Mutating a minibinder against a DUF5648 domain-containing protein from Lactobacillales

Target sequence: MRRTFKTLSALVVAVASVLFLNRSPVAAEGFELPEKHDYIERLYNPNTGEHLYTPSSFEAATLRNLGWKGEGNAWAIPDMNTLVDGRPNVSRLYNPNTGDHHYTADLNEESYLVSVGWERDFISFPTAGNEGAPVYRLYNPNVKVGSHHYTLDSNERAHLIAVGWKDEGVAFNAYPL

Starting binder sequence: MKIELTEEQKEKVIKIFDKADNDDGDDKEAAKKIRKDLEKALEAIENGDEEAYRELKALLRFI

In silico complex, binder last:
């Protein structure tokens, strides 16, 4: 069981990355992006298994140069220069003890994570509101880095659940591609 | 107020520059853009831009 458990964890990371590279979610059919929008790029670290999400083309380019694999755009967002009334941004938080990242638009969750030692990094982005589609959050309790995976793709969500990730429901809304 | 990078942060910045300069891989245009964006960020930080500093700090965590 330990051998199988380790093999499954490694296969889940590799298989998930390959299966979902450059895919658009099925729920994206018929949606038209607002004229002003930005993209969130997903990157994969083959050394740790972490998926990272960023609105920064500078960060994405630098990570690719450092050996992360670009996996295309995960979702779109409202234009970063446009204020969106009343909705908290998604904040990216960093765990200095593990190197893990966490993404949340829930201000209570953000405050709790900071209170237990996570650090806000500057990366944040707006949510799509009610006109967007849900981004699902999945949790792998067996890793210290890349413990959460975020996806609009219901097929990716179902696959991660089938291989043992815990479904944490909707994290925030985003524009489907 | 002047923002100064720590010695560790300076070493990491040098690693990004070195990687960009020595990358003879498939994406020389990306390497040029990385250098340009990094130089712009450092200039903004020198001028006291705390937002640029926090963005660079987040990036350097990957190094």
């Amino acid at each position: 069981m330990r051998r199988t458990f380790k093999t499954l964890s490694a296969l889940v990371v590799a298989v998930a990355s390959v299966l979902f590279l450059n895919r658009s979610p099925v729920a994206a059919e018929g949606f038209e992006l607002p004229e002003k929008h930005d993209y969130i790029e997903r990157l994969y670290n083959p050394n740790t298994g972490e998926h990272l999400y960023t609105p920064s083309s500078f960060e994405a380019a630098t990570l690719r140069n450092l050996g992360w694999k670009g996996e295309g755009n995960a979702w779109a967002i409202p234009d970063m220069n446009t204020l969106v009334d009343g909705r908290p941004n998604v904040s990216r938080l960093y765990n200095p003890n593990t190197g893990d990242h966490h993404y949340t638009a829930d201000l209570n969750e953000e405050s709790y994570l900071v209170s237990v030692g996570w650090e806000r990094d500057f990366i944040s982005f707006p949510t799509a509101g009610n006109e967007g589609a849900p981004v699902y959050r999945l949790y792998n309790p067996n890793v210290k880095v890349g413990s959460h995976h975020y996806t609009l793709d219901s097929n990716e969500r179902a696959h991660l659940i089938a291989v043992g990730w815990k479904d944490e429901g909707v994290a925030f809304n985003a524009y489907p591609l | 107020m002047k923002i100064e990078l720590t010695e560790e942060q300076k070493e990491k910045v040098i690693k990004i520059f070195d990687k960009a300069d020595n990358d003879d891989g498939d994406d020389k245009e990306a390497a040029k853009k990385i250098r340009k964006d990094l130089e712009k960020a450092l200039e903004a930080i020198e001028n006291g831009d705390e937002e640029a500093y926090r963005e660079l700090k987040a990036l350097l965590r990957f190094i």

All structures and outcomes here are computed predictions, and none has been confirmed by experiment.

1. Is binding to the target predicted to be preserved in the E55I, A58M variant? No, it is reduced. In the starting binder's third helix, Glu55 hydrogen-bonds to target Ser56 and rests against target Phe122, while Ala58 lies against target Asp121. The variant has no reliable docked arrangement. Isoleucine cannot make that hydrogen bond and methionine may crowd the aspartate, but their effects cannot be separated.

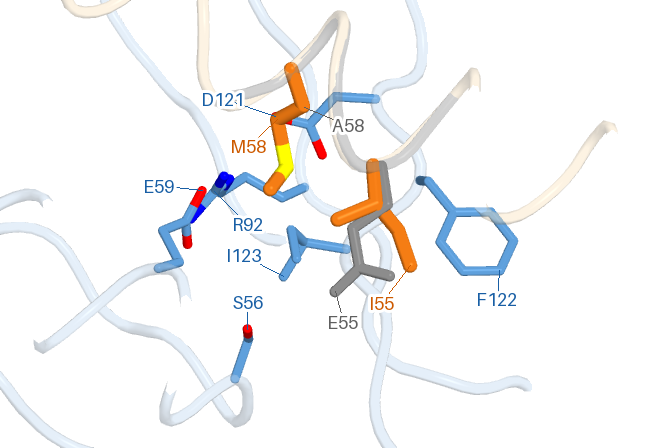
A58M and E55I, overlaid on the earlier design's pose near target Ser56, Asp121 and Phe122, with old side chains gray, new ones orange and target residues blue. These views use one predicted model apiece and draw its polar contacts as dashes; the discussion ignores those that don't recur across predictions.

2. Is the binder predicted to bind better with E55Q and I63V? No, about the same. Gln55 gives up the contacts with target Ser56 and Phe122 and only grazes target Ile123. At the binder's C-terminus, the shorter Val63 just reaches target Leu66, against which isoleucine packs. Neither the glutamate's charge nor its hydrogen bond appears essential. The starting design remains the current lead.

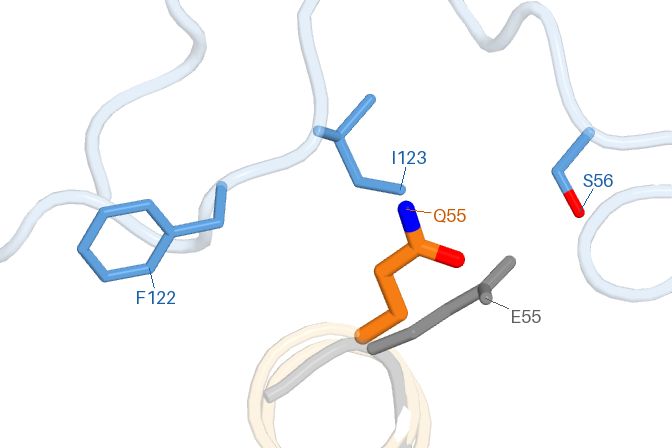
E55Q with target Ser56, Phe122 and Ile123.

3. In the model, does the D37W, R54V variant weaken or strengthen association with the target? It weakens it, and no dependable pose emerges. In the current lead, Asp37 of the second helix touches target Phe58, and Arg54 of the third lies against target Phe122. Tryptophan may be too bulky, or valine too short to cover an aromatic ring as arginine can.

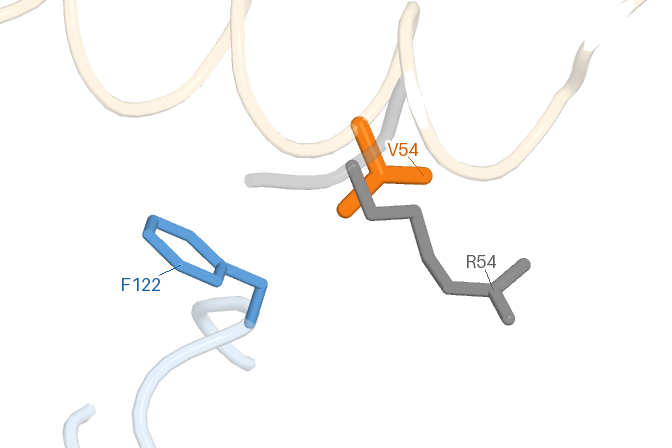
R54V with target Phe122.

4. What effect do A41I and A58S have on predicted affinity? It increases. Binder Ala41, in the second helix, has no lasting target contact, whereas isoleucine reaches target Phe58. Ser58 turns alanine's simple contact with target Asp121 into a hydrogen bond and also touches target Phe122. Elsewhere, binder Lys19 gains contact with target Leu66, and binder Arg61 forms a salt bridge with target Asp121. Covering a ring and giving a carboxylate a partner could both help. This variant becomes the current lead.

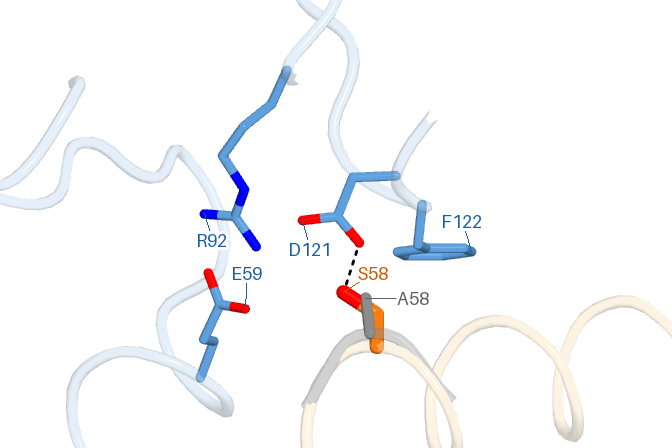
A58S with target Arg92, Asp121 and Phe122.

5. Is the D37E variant expected to keep, gain or lose binding? It is likely to keep it. Binder Glu37 sits against target Phe58 just as aspartate does. The extra methylene preserves the charge and finds no new partner, and the current lead retains Asp37.

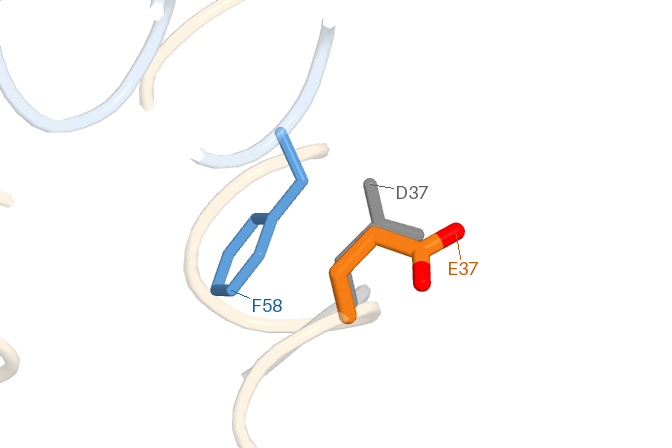
D37E with target Phe58.

6. Is predicted binding preserved in the K15Y, K36S variant? It is preserved and improved. Lys15, in the binder's first helix, makes no consistent target contact, but tyrosine there settles against target Leu66. Binder position 36 stays out of contact as either lysine or serine. An aromatic ring covering a leucine is the likelier source of the gain, though neither mutation is tested alone. Both enter the current lead.

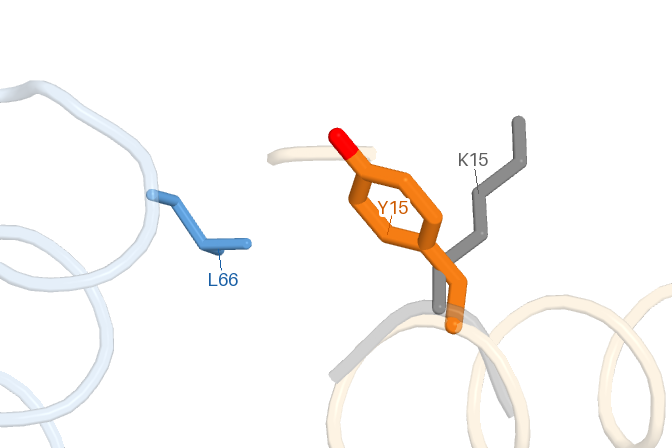
K15Y with target Leu66.

7. Does the model have the binder binding better with I34R and L59K? No, far worse, with no trustworthy placement on the target. In the current lead, Ile34 of the second helix contacts target Ala61, Thr62 and Asn65, while Leu59 of the third contacts target Phe58, Glu59 and Thr62. Both press on the same target helix. Long, charged replacements probably disrupt this close packing, even with a target glutamate nearby, though either might bear most of the cost.

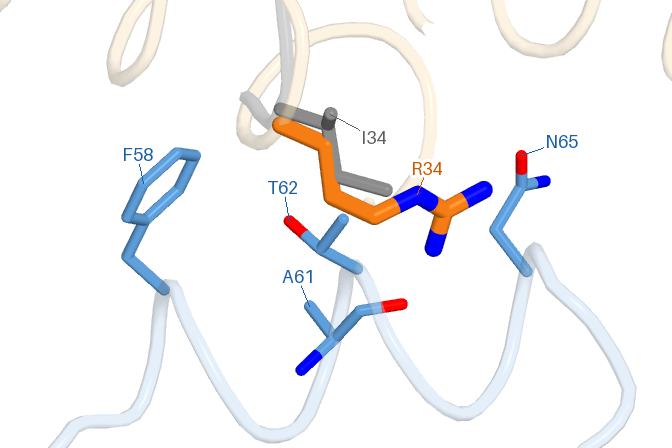
I34R, overlaid on the earlier design's pose, with target Phe58, Ala61, Thr62 and Asn65.

8. Is F62L predicted to weaken or strengthen the association? It strengthens it. Near the end of the binder's third helix, Phe62 occupies a largely hydrophobic pocket of target Leu52, Leu63, Trp68 and His101. Leucine keeps these contacts and also touches target Glu59. Binder Arg54 gains contact with target Phe122, and binder Ser58 hydrogen-bonds to that residue's backbone. Lost in exchange are a hydrogen bond from binder Ser58 to target Arg92 and the salt bridge from binder Arg61 to target Asp121. The smaller side chain may let the helix seat more comfortably. Leu62 joins the current lead.

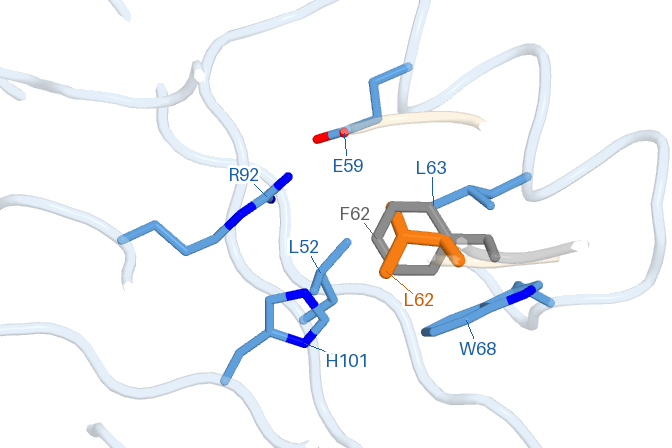
F62L with target Leu52, Glu59, Leu63, Trp68 and His101.

9. How do Y15F and L62F affect computed affinity? It decreases. Binder Phe15 still lies against target Leu66, and binder Phe62 touches the same pocket residues as leucine, including target Glu59. However, the Arg54 and Ser58 contacts with target Phe122 disappear, and binder Arg61 again pairs with target Asp121. This largely undoes the previous shift, pointing to position 62, although losing the tyrosine hydroxyl may contribute.

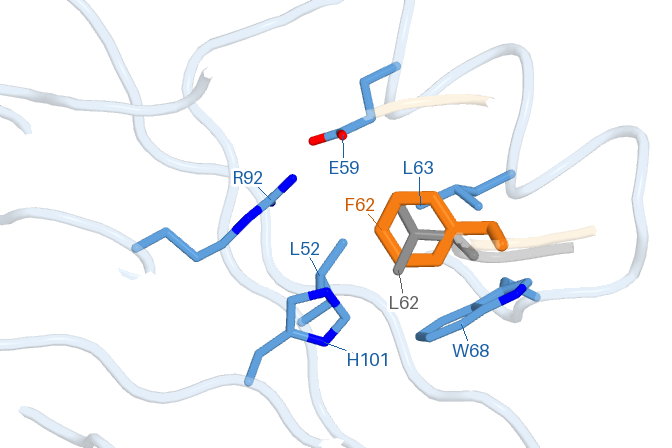
L62F with target Leu52, Glu59, Leu63, Trp68 and His101.

10. Should the A30S variant be expected to keep, gain or lose binding? It is likely to keep it. Ala30, in the binder's second helix, has no regular target contact, and serine merely brushes target Ala61. The added hydroxyl finds no hydrogen-bond partner on the target, and the mutation is not carried forward.

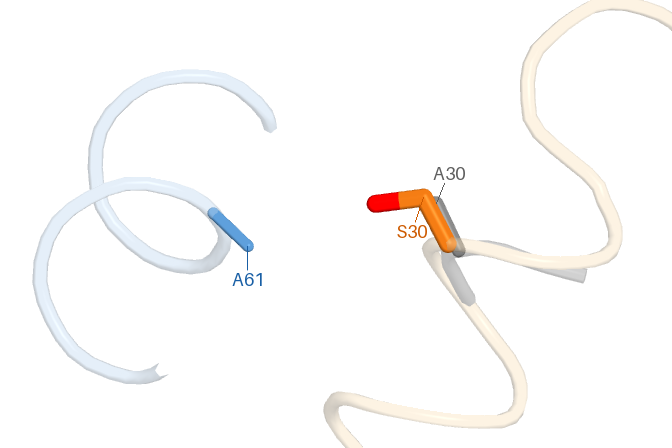
A30S with target Ala61.

11. Is modelled binding preserved in the E51P, R61F, L62H variant? No, it is greatly reduced. Pro51 loses glutamate's faint contact with target Phe122 and may distort the binder's third helix. Phe61 keeps arginine's contact with target Tyr94 and adds target Gly99, but cannot form the salt bridge with target Glu119. The more polar His62 retains only target Leu63 and Trp68 in the pocket, and binder Ser58 loses its bond to the target backbone. Any of these mutations could account for much of the decline.

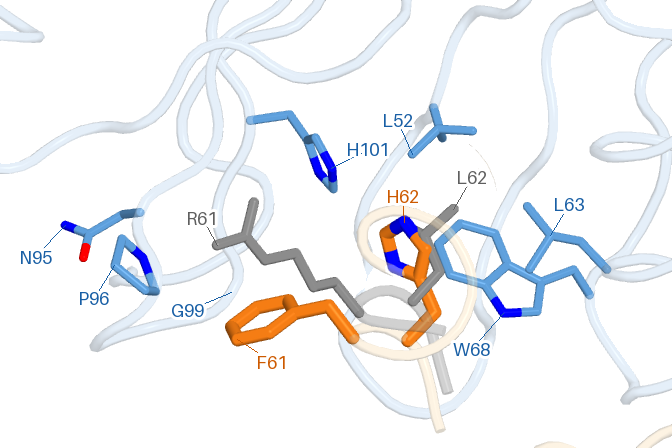
L62H and R61F with target Leu52, Leu63, Trp68, Gly99 and His101.

12. Is the binder expected to bind better with K40F and E55D? No, much worse. Position 40, in the binder's second helix, has no stable target contact before or after. Glu55 lies against target Phe122, which the shorter aspartate scarcely reaches. Binder Arg61 gains a hydrogen bond to the backbone of target Arg120 and a salt bridge with target Asp121, without rescuing the variant. Since Gln55 is tolerated with little Phe122 contact, that loss alone is a poor explanation. Aspartate's weak helix propensity or the placement of its charge may matter, as may Phe40.

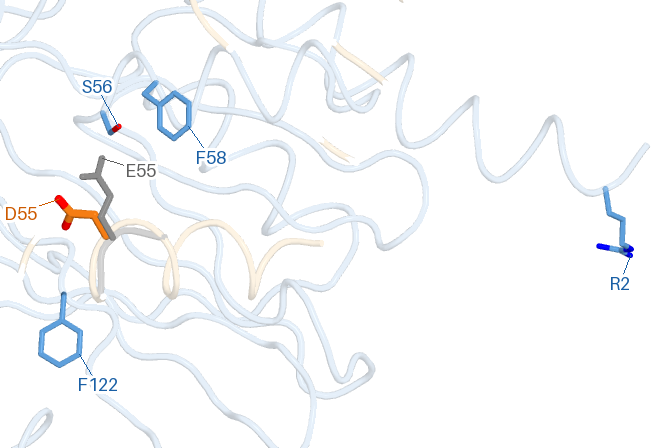
E55D with target Ser56, Phe58 and Phe122.

13. Does D23G weaken or strengthen the predicted association? It does neither. Asp23, in the loop after the binder's first helix, hydrogen-bonds to target Asn65 in the starting design but only skims it in the current lead. Glycine removes that remaining contact at no evident cost, and is not adopted.

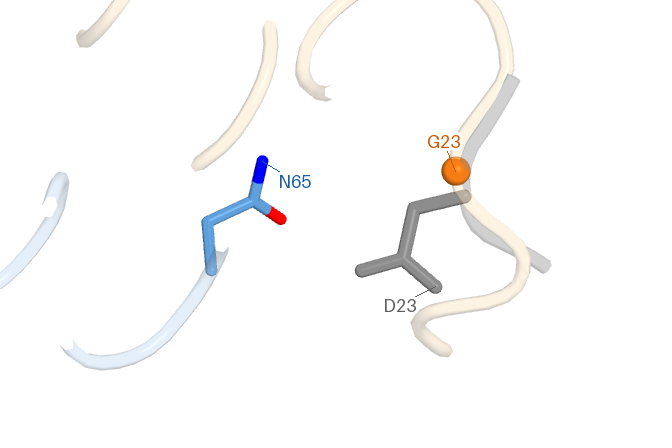
D23G with target Asn65.

14. What do D37I, L38I and R54S do to predicted affinity? It decreases. Binder Ile37 and Ile38 both contact target Phe58, as the residues they replace do. Ser54 hardly reaches target Phe122, although binder Ser58 now packs against it. As with R54V, shortening Arg54 accompanies a loss, but neither variant isolates it. Adjacent β-branched residues might also strain the second helix.

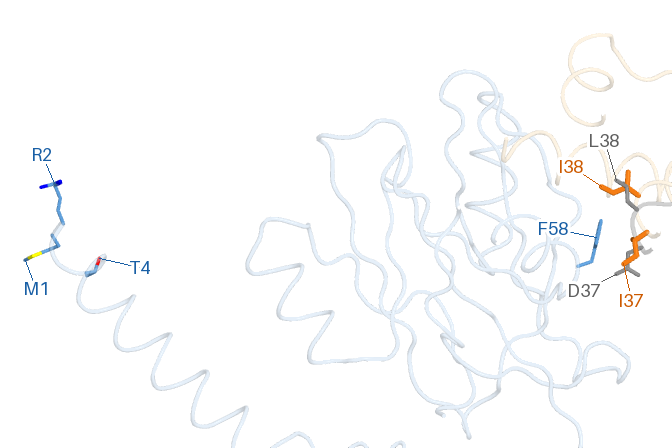
D37I and L38I with target Phe58.

15. Is the I16D, E55D variant expected to keep, gain or lose binding? It is likely to lose a great deal, and the model cannot place it with confidence. In the current lead, Ile16 of the first helix rests on target Thr62, and Glu55 on target Phe122. Asp16 puts a charge where a nonpolar side chain packs, which is usually costly. Asp55 again accompanies a large drop, though again with another mutation.

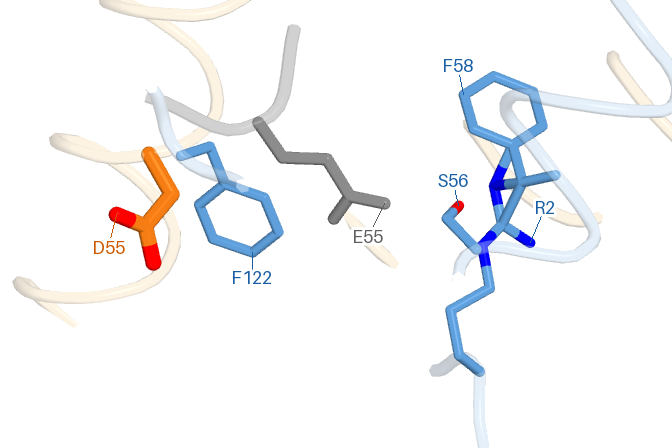
E55D, overlaid on the earlier design's pose, with target Ser56, Phe58 and Phe122.

16. Is computed binding preserved in the K40E variant? Yes, essentially preserved. Neither lysine nor glutamate at binder position 40 holds a target contact, which probably explains why reversing the charge matters so little. This casts more suspicion on Asp55 in the K40F, E55D variant, without clearing the bulky phenylalanine. The current lead keeps Lys40.

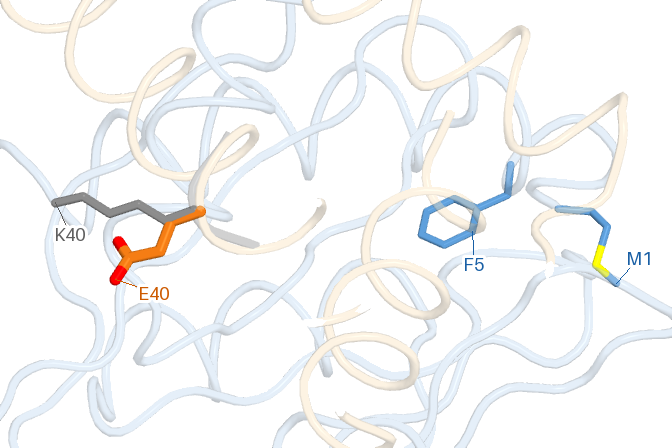
K40E with target Met1 and Phe5.

17. Is the binder predicted to bind better with E51N, R54K and R61M? No, worse. In the third helix, Asn51 grazes target Phe122 as glutamate does, and Lys54 packs against it as arginine does. Met61 keeps the contact with target Tyr94 but loses the salt bridge with target Glu119. That is the clearest change, and it is shared with R61F, so the positive charge probably matters, although neither replacement is tested alone.

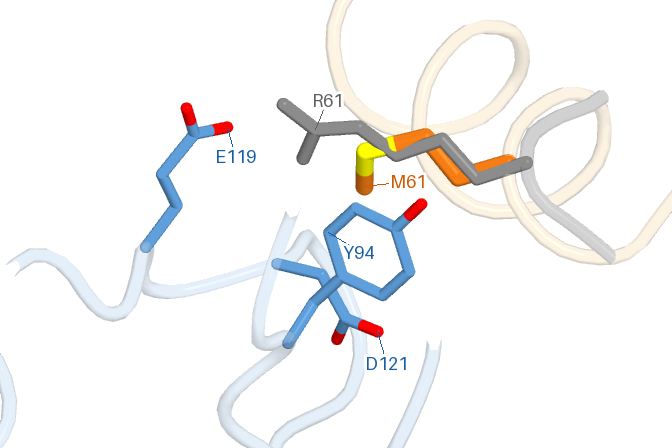
R61M with target Tyr94, Glu119 and Asp121.

18. In the model, does the M1Q, D23A, E46D variant weaken or strengthen the association? It strengthens it. Binder position 1, at the N-terminus, and position 46, in the second helix, have no persistent target contact before or after. Ala23 touches target Asn65 as lightly as aspartate does. The contacts do not explain this gain. All three mutations enter the current lead.

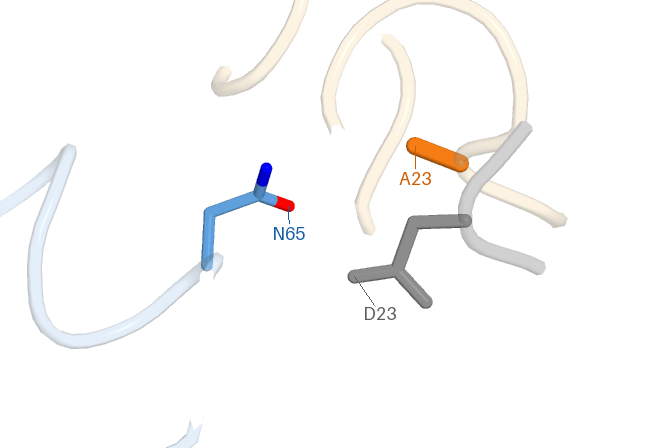
D23A with target Asn65.

This last variant is the best overall, with a confidently modelled interface and far better predicted binding than the starting design. It carries M1Q, K15Y, D23A, K36S, A41I, E46D, A58S and F62L.

Final binder sequence: QKIELTEEQKEKVIYIFDKADNADGDDKEAAKKIRSDLEKILEAIDNGDEEAYRELKSLLRLI

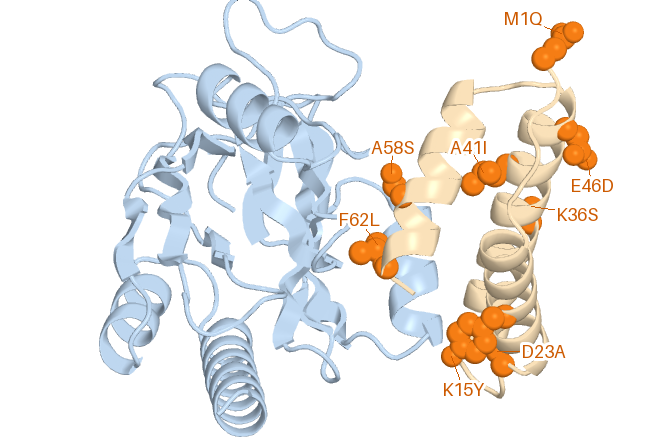
The whole final complex, with the target pale blue, the binder pale orange and side chains that differ from the start shown as orange spheres.

The predictions favor a binder that covers the target helix from Phe58 to Leu66 with mostly nonpolar side chains. Binder Ile16, Ile34 and Leu59 gather around target Thr62. Binder Leu38 and Ile41 cover target Phe58, alongside aspartate or glutamate at position 37, while Tyr15, Lys19 and Ile63 meet target Leu66. In the pocket of target Leu52, Leu63, Trp68 and His101, leucine at binder position 62 is preferred to phenylalanine, the one gain traced to a single mutation.

Along the target loop from Glu119 to Phe122, the predictions favor polar side chains of suitable reach. Binder Arg61 lies on target Tyr94 and pairs with Glu119. The small Ser58 hydrogen-bonds to target Asp121 and the Phe122 backbone. Binder Arg54 and Glu55 lie against target Phe122, with Arg54 also bonding to the Asp121 backbone, and glutamine is tolerated at position 55. Binder positions 23, 30 and 40 accept some substitutions with little effect.

The changes to avoid are inferred from variants with several mutations, so each is less certain. The predictions disfavor charges at binder positions 16, 34 and 59, large side chains at 37 and 58, short ones at 54, aspartate or isoleucine at 55, proline at 51, histidine at 62, and an uncharged replacement for Arg61.